The target was a GIY-YIG domain-containing protein from a viral metagenome, possibly just one domain of it.

Target sequence: MVCSKCKQPGHNVTSCNMVSPMTEPTYVPPEKKENTYYCYFLGQHNNWNGQTYNGYTTNLKRRLRQHNGEIKGGAWATTAKDNGSWSFIAVLTSSSWQSISRAMACEWNCRYPTRKKPRPKIYAGSEGRINSLSEIFTHIKDDVRLYIHPEFYDQSVNLNLPSHVTLCTNLDELSNK

Starting minibinder sequence: QRWRRLSEEEQAAVFRDVMEAYQADDPLEIQFDMFSYMYRKMFGLGDEPDPELDAELRAQLKRGVEEWPLIQ

In silico complex, binder last:
């Protein structure tokens, strides 16, 4: 007996809940040049030593609301945990980022500051993620504006940032636009 | 919305964009890890091991590197 689910012979249709397990690969077209792309880090303002997250977006305000469960579309890792406490701890942007591919490459380097798995435990937590920026910027050559959450300002002055990285204030103004 | 597999030209453009961001002085294994991550996210693929996909992506990366001018 072969099930219409088609994965295996030997089971009946009543146990088949088959949607094609492989979706066809699809190219996502680059967004038009008029978008601003951001790479960001999240920490939990009720527990800075807790879990962190990093991602990319074209809309910081909407993305934060999604992560905090205020609107649909949040990431599984952030919405499946204690949500409602996520805050941006750092945001990166560059006027040279004219495609989503550049932001995605930046996101990968942020996820793996040593460019190896796993991310070292010294980079865990919000303070660790901020400390990792020094190593991240040894790999990212774009002219980047870096915005740091006020809680980490004293720490950020000790970062070893190369000259193509500009440390900026007013993360809250950026993330509310 | 789902997107079809990239054409050879689209793959080359993605590869070129990535390589311009990082100047192609990295070891190929580092380049492969980043390219594979980006490819999987572009196509909505998971992180599960897939040796056949990995072999294909390594071949694409190798061909893209060979088509660029020699690195001085």
């Amino acid at each position: 007996m072969v099930c219409s689910k088609c994965k295996q012979p030997g089971h009946n249709v009543t146990s088949c809940n088959m949607v094609s397990p492989m979706t066809e690969p699809t190219y996502v077209p680059p967004e038009k040049k008029e978008n601003t792309y951001y790479c960001y880090f999240l920490g939990q303002h009720n527990n800075w030593n807790g879990q962190t997250y990093n991602g990319y977006t074209t809309n910081l305000k909407r993305r934060l609301r999604q992560h905090n469960g205020e609107i649909k579309g949040g990431a599984w890792a952030t919405t499946a945990k204690d949500n409602g406490s996520w805050s941006f701890i750092a945001v990166l942007t560059s006027s040279s980022w004219q495609s989503i591919s550049r932001a995605m490459a930046c996101e990968w380097n942020c996820r793996y500051p040593t460019r190896k798995k796993p991310r070292p435990k010294i980079y865990a937590g919000s303070e660790g993620r901020i400390n990792s920026l020094s190593e991240i910027f040894t790999h990212i050559k774009d002219d980047v504006r870096l915005y740091i959450h006020p809680e980490f300002y004293d720490q950020s002055v000790n970062l070893n940032l190369p000259s193509h990285v500009t440390l900026c204030t007013n993360l809250d103004e950026l993330s509310n636009k | 919305q789902r997107w079809r597999r990239l054409s050879e030209e689209e793959q080359a453009a993605v590869f070129r964009d990535v390589m311009e961001a990082y100047q192609a002085d990295d070891p190929l294994e580092i380049q492969f890890d980043m390219f594979s991550y980006m490819y999987r996210k572009m196509f909505g693929l998971g992180d599960e091991p897939d040796p056949e996909l990995d072999a294909e992506l390594r071949a694409q990366l190798k061909r893209g590197v060979e088509e660029w001018p020699l690195i001085q």

All structures and effects on binding described here were inferred by computation, and none was observed in an experiment.

## Mutant 1: position 33

The first edit changed aspartate 33 to tryptophan in the binder's second helix, where Asp33 had rested against the target's Trp108. Relative to the starting design, which served as the first baseline, this was predicted to destabilize the complex greatly. No reliable binding arrangement emerged. The bulky indole may have been too large for the space beside Trp108.

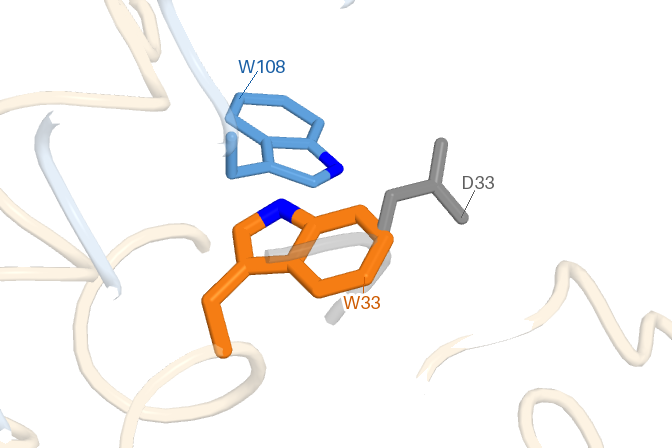
Aspartate 33 to tryptophan, overlaid on the baseline pose near Trp108, with the old side chain in gray, the new one in orange and target residues in blue. The close-ups each come from a single predicted structure, whose polar contacts are dashed; the text counts only contacts that most of the models share.

## Mutant 2: positions 17 and 43

This mutant combined aspartate 17 to serine with phenylalanine 43 to histidine. Asp17, in the binder's first helix, had hydrogen-bonded to the target's Ser99 and touched Arg102, while Phe43 had no consistent partner on the target. The pair was predicted to destabilize the complex, and the binder could not be placed with confidence. Serine's shorter reach and lack of charge may have mattered, but the two edits could not be separated.

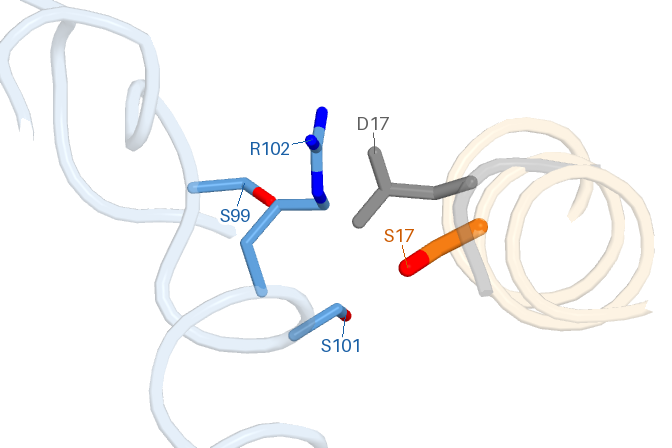
Aspartate 17 to serine, overlaid on the baseline pose beside target Ser99, Ser101 and Arg102.

## Mutant 3: position 38

Methionine 38 to leucine altered a second-helix residue that lay against the target's Ser101, Met104 and Ala105. The prediction was a less stable complex, with no dependable pose. Both side chains are hydrophobic, so shape was the likelier problem: leucine's forked end may have fitted this patch poorly.

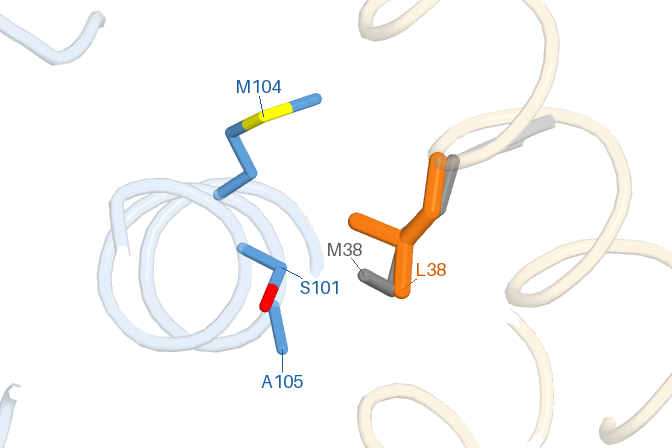
Methionine 38 to leucine, with target Ser101, Met104 and Ala105.

## Mutant 4: positions 5 and 37

Here the edits were arginine 5 to asparagine and tyrosine 37 to asparagine. The binder's Arg5 sat in a loop without lasting target contacts, whereas Tyr37, in the second helix, lay against the target's Glu107 and Trp108 and hydrogen-bonded to Glu107. Together the edits were predicted to destabilize the complex. The mutant's placement was uncertain. Losing the broad aromatic ring was a plausible cause, although the edit at position 5 could have contributed.

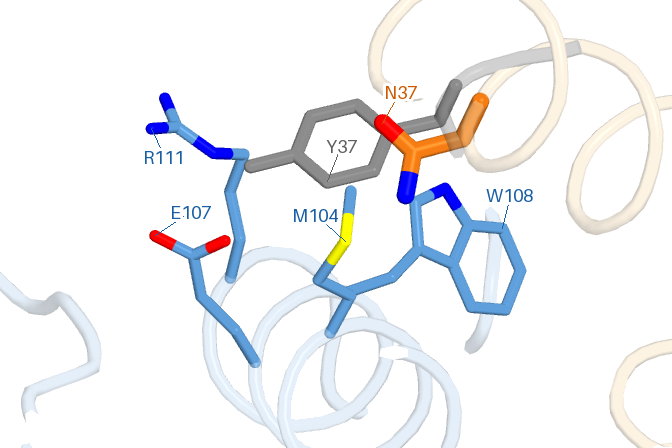
Tyrosine 37 to asparagine, overlaid on the baseline pose among target Met104, Glu107, Trp108 and Arg111.

## Mutant 5: positions 8 and 38

Glutamate 8 to proline came with methionine 38 to isoleucine. Glu8, in the binder's first helix, had no regular target contact, and Met38 touched the target's Ser101, Met104 and Ala105. This combination was predicted to stabilize the complex greatly, and it became the baseline.

The binder shifted, with Ile38 against Met104 and Ala105 and Pro8 still uninvolved. Isoleucine branches closer to the backbone than leucine does, which may have suited the patch. Proline may also have stiffened the start of its helix, so neither edit could take sole credit.

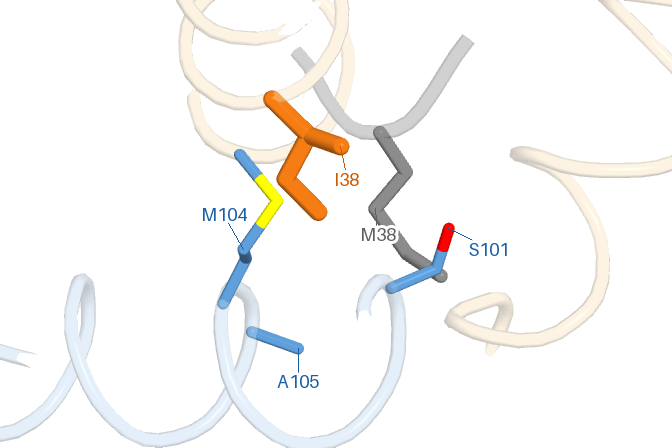
Methionine 38 to isoleucine, with target Ser101, Met104 and Ala105.

## Mutant 6: positions 30 and 33

The next edits were isoleucine 30 to glutamate and aspartate 33 to glutamate. In the baseline, the binder's loop residue Ile30 leaned on the target's Trp108 and Arg115, and Asp33 also touched Trp108. A large destabilization of the complex was predicted.

In a shifted pose, Glu30 touched the target's Lys116, Glu33 formed a salt bridge with Lys117, and the binder's Ala21 reached Arg102. Neither edited residue retained contact with Trp108, a loss that the new charge pairing apparently did not repay.

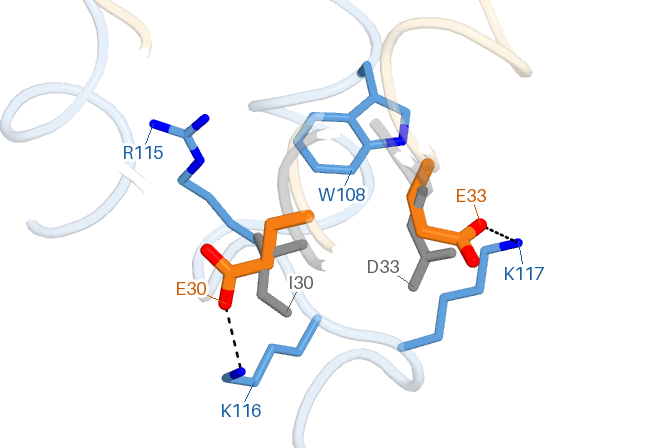
Isoleucine 30 to glutamate and aspartate 33 to glutamate, with the old binder overlaid on the new pose near target Trp108, Arg115, Lys116 and Lys117.

## Mutant 7: position 41

Lysine 41 to tyrosine replaced a flexible second-helix side chain that lay along the target's Met104. The edit was predicted to destabilize the complex severely.

Tyr41 touched the target's Tyr56, Ile100 and Met104, and the binder moved. Its Asp17 gained a hydrogen bond to Ser101, but its Tyr37 lost contact with Arg111 and its Met42 with Met104. The rigid ring may have found its partners at the expense of the rest of the helix, and it also removed a positive charge near the target's Glu107.

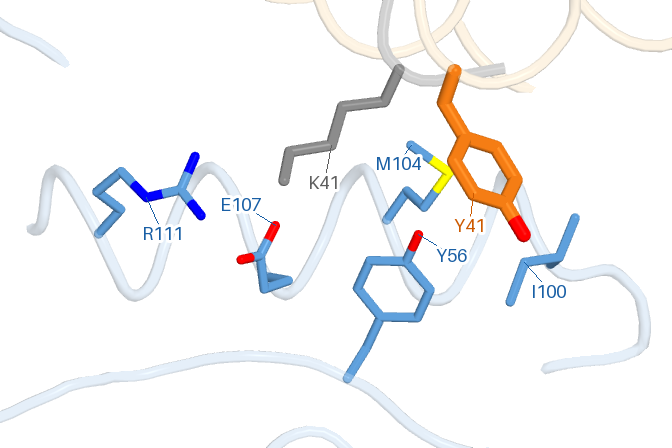
Lysine 41 to tyrosine, with target Tyr56, Ile100, Met104, Glu107 and Arg111.

## Mutant 8: positions 21 and 38

This mutant paired alanine 21 to glutamine with isoleucine 38 to leucine. Ala21, in the binder's first helix, sat against the target's Ser101, and Ile38 against Met104 and Ala105. The complex was predicted to be strongly destabilized, and no trustworthy pose was found. Leucine had already fared poorly alone at position 38, making it a suspect, though glutamine may also have crowded the space alanine occupied.

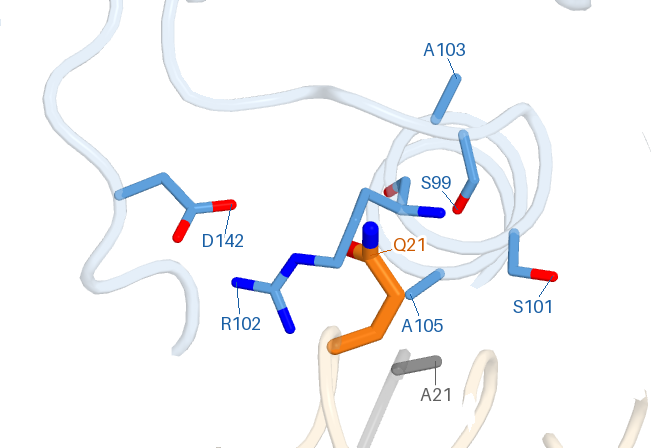
Alanine 21 to glutamine, overlaid on the baseline pose near target Ser99, Ser101, Arg102, Ala103, Ala105 and Asp142.

## Mutant 9: positions 34 and 44

Methionine 34 to leucine was accompanied by glycine 44 to alanine. Met34, in the binder's second helix, contacted the target's Ala105 and Trp108, while Gly44 lay in a loop with no persistent target contact. These edits were predicted to destabilize the complex substantially, leaving the pose unresolved. Leucine may have lacked methionine's reach and flexibility, or alanine may have strained a turn that needed glycine.

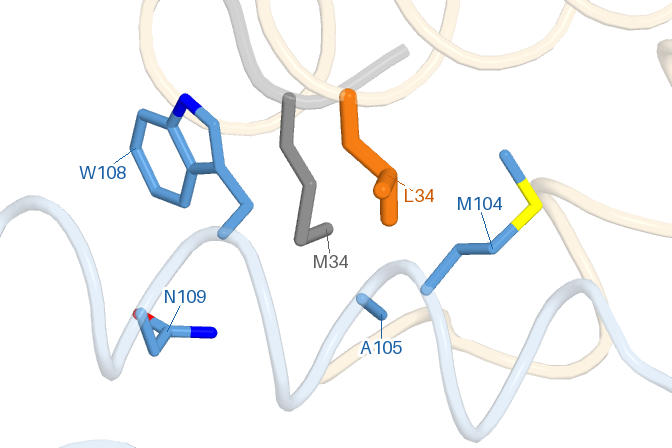
Methionine 34 to leucine, overlaid on the baseline pose beside target Met104, Ala105, Trp108 and Asn109.

## Mutant 10: position 31

The single edit glutamine 31 to aspartate affected a binder loop residue with no steady partner on the target. It was predicted to stabilize the complex and was carried forward in the new baseline.

Asp31 formed a salt bridge with the target's Lys116, and the pose shifted. The binder's Tyr22 settled against Ala105 and Trp108 and gained a backbone hydrogen bond to Arg115. Meanwhile, the binder's Asp26 lost its salt bridge with Arg115, and its Ile30 left Trp108 and Arg115. A negative charge plausibly suited this basic target loop, but the benefit may have come from the whole rearrangement.

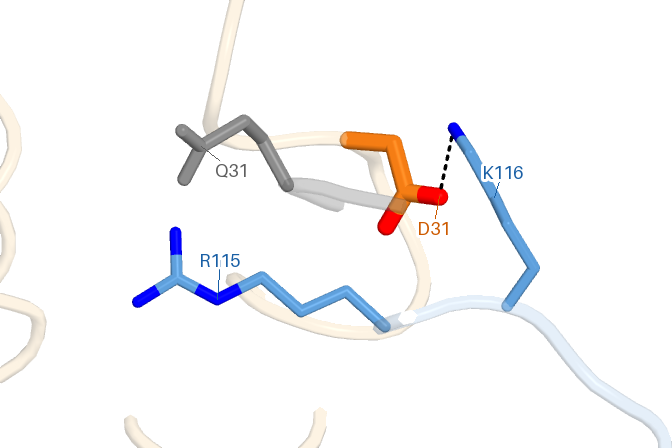
Glutamine 31 to aspartate, with the old binder overlaid on the new pose near target Arg115 and Lys116.

## Mutant 11: positions 37 and 42

Two second-helix edits followed, tyrosine 37 to serine and methionine 42 to glutamine. Tyr37 hydrogen-bonded to the target's Glu107 and lay against Trp108, while Met42 only grazed Ser101 and Met104. The result was a large predicted destabilization of the complex, without a credible pose. As in mutant 4, a small polar residue had replaced the ring, suggesting that its packing mattered, although again a second edit was present.

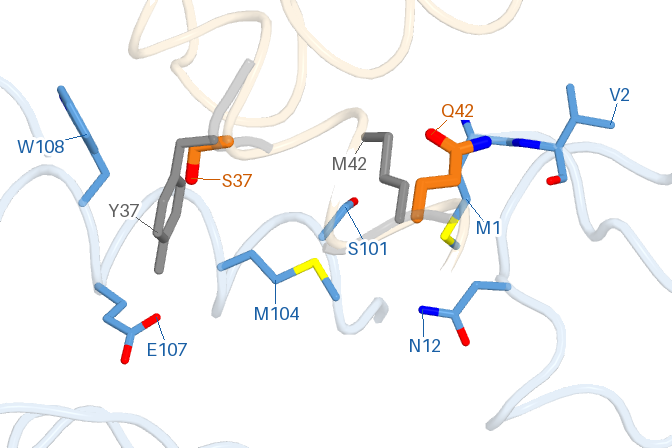
Tyrosine 37 to serine and methionine 42 to glutamine, overlaid on the baseline pose, with target residues including Ser101, Met104, Glu107 and Trp108.

## Mutant 12: positions 20 and 31

Glutamate 20 to glutamine was joined by aspartate 31 to glutamate. Glu20, in the binder's first helix, brushed the target's Arg102, and Asp31 held the salt bridge to Lys116. Together they were predicted to destabilize the complex sharply.

Gln20 had no consistent contact, and Glu31 only skimmed Lys116. The binder's Ala21 and Gln23 gained hydrogen bonds to Arg102, but those from its Tyr22 to Arg115 and from its Gln23 to Lys141 disappeared. Glutamate's extra methylene may have misplaced the charge at position 31, though neutralizing position 20 could also have hurt.

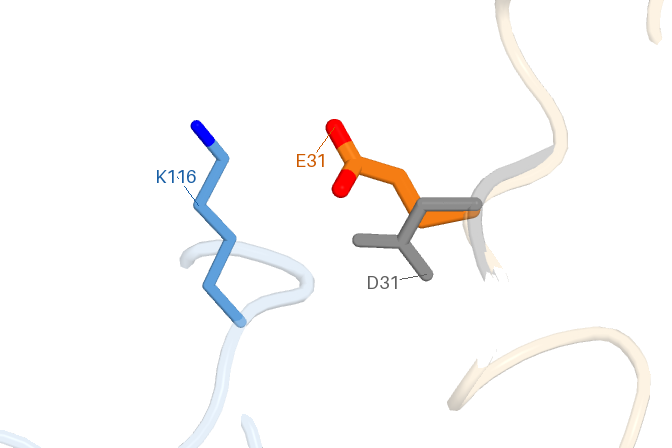
Aspartate 31 to glutamate, with the old binder overlaid on the new pose beside target Lys116.

## Mutant 13: positions 37 and 51

This mutant carried tyrosine 37 to phenylalanine and proline 51 to alanine. Tyr37 had its hydrogen bond to the target's Glu107 and its contact with Trp108, while Pro51, in the binder's third helix, did not regularly touch the target. The pair was predicted to stabilize the complex, and both edits entered the baseline.

Phe37 lay against Glu107 and Trp108, and Ala51 remained uninvolved. The hydroxyl's hydrogen bond therefore seemed dispensable when the ring was kept. Alanine may have helped the third helix, so the gain could not be assigned to either edit.

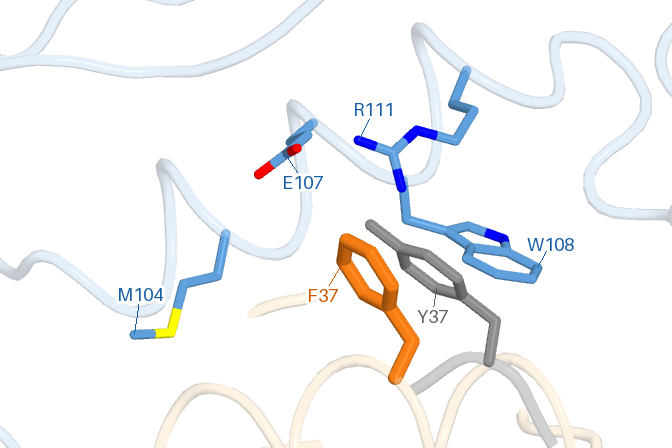
Tyrosine 37 to phenylalanine, with target Met104, Glu107, Trp108 and Arg111.

## Mutant 14: position 33

Aspartate 33 to arginine reversed the charge of a binder residue that now touched the target's Trp108 and Lys117. The complex was predicted to be greatly destabilized, and no convincing pose remained. Repulsion from Lys117 was possible, but tryptophan and glutamate had also appeared in poor mutants here, so excess size was the more general explanation.

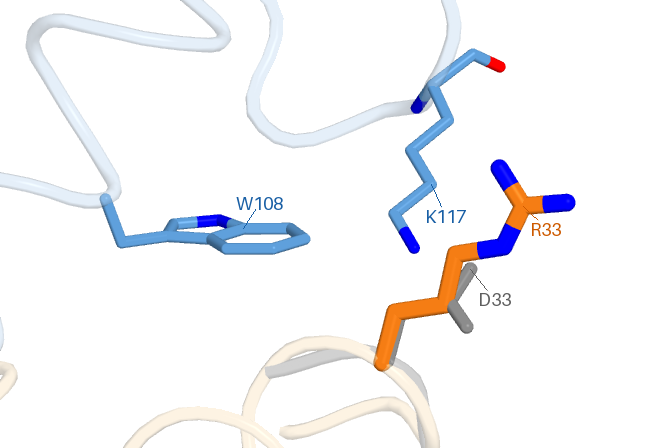
Aspartate 33 to arginine, overlaid on the baseline pose near target Trp108 and Lys117.

## Mutant 15: position 37

Phenylalanine 37 to leucine replaced the binder ring lying against the target's Glu107 and Trp108. This edit was predicted to destabilize the complex heavily. The binder adopted a different pose, in which Leu37 made only glancing contact with the target's Met104 and Trp108. Since the edit stood alone, it gave the clearest sign that this position needed a broad aromatic face as well as hydrophobicity.

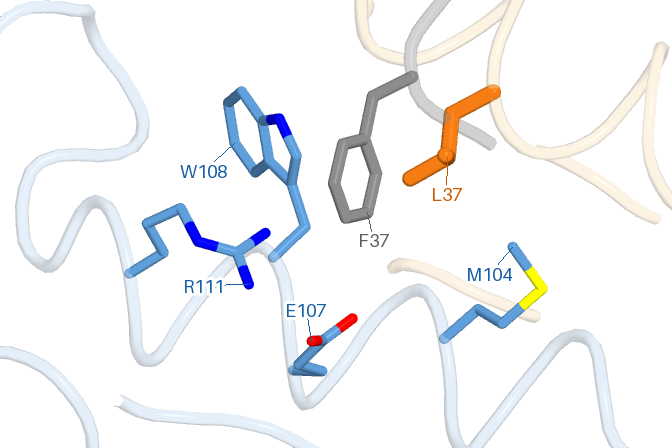
Phenylalanine 37 to leucine, with target Met104, Glu107, Trp108 and Arg111.

## The final design and the target's preferences

Mutant 13 was the best design overall, predicted to form a far more stable complex than the starting design, with a confidently modelled interface. It carried glutamate 8 to proline, glutamine 31 to aspartate, tyrosine 37 to phenylalanine, methionine 38 to isoleucine and proline 51 to alanine.

Final sequence: QRWRRLSPEEQAAVFRDVMEAYQADDPLEIDFDMFSFIYRKMFGLGDEPDAELDAELRAQLKRGVEEWPLIQ

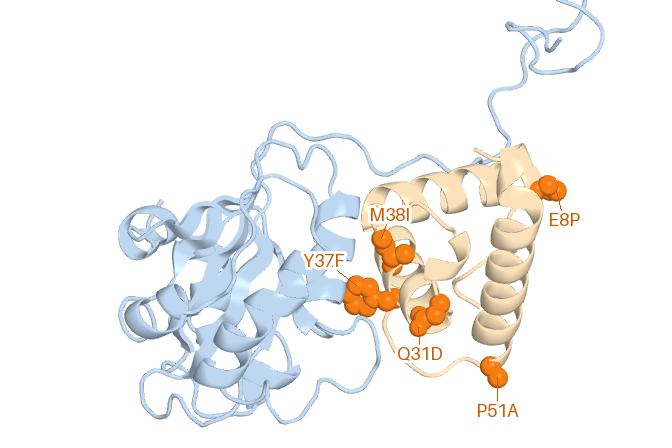
The whole final complex, with the target in pale blue, the binder in pale orange and side chains that differ from the start as orange spheres.

The predictions favored close packing on the target helix bearing Met104, Ala105, Glu107 and Trp108. On the binder, that meant an aromatic ring at 37, isoleucine at 38, a short aspartate at 33 and probably a flexible methionine at 34, with Tyr22 alongside. Lysine was preferred at 41, where it finally touched the target's Tyr56 and Met104 and formed a salt bridge with Glu107.

Around this core, the models favored acidic binder residues facing basic target loops: Asp31 paired with Lys116, Glu29 with Arg115 and Asp25 with Lys141. The binder's Gln23 hydrogen-bonded to the target's Lys141 and Asp142, and its first helix and Phe43 met the target's Tyr27. Of these outer positions just named, only 31 had a single-edit test.

The predictions argued against larger side chains at 33, nonaromatic ones at 37, leucine at 38 and tyrosine at 41. With less certainty, because the edits came in pairs, they also disfavored leucine at 34 and lengthening Asp31 to glutamate.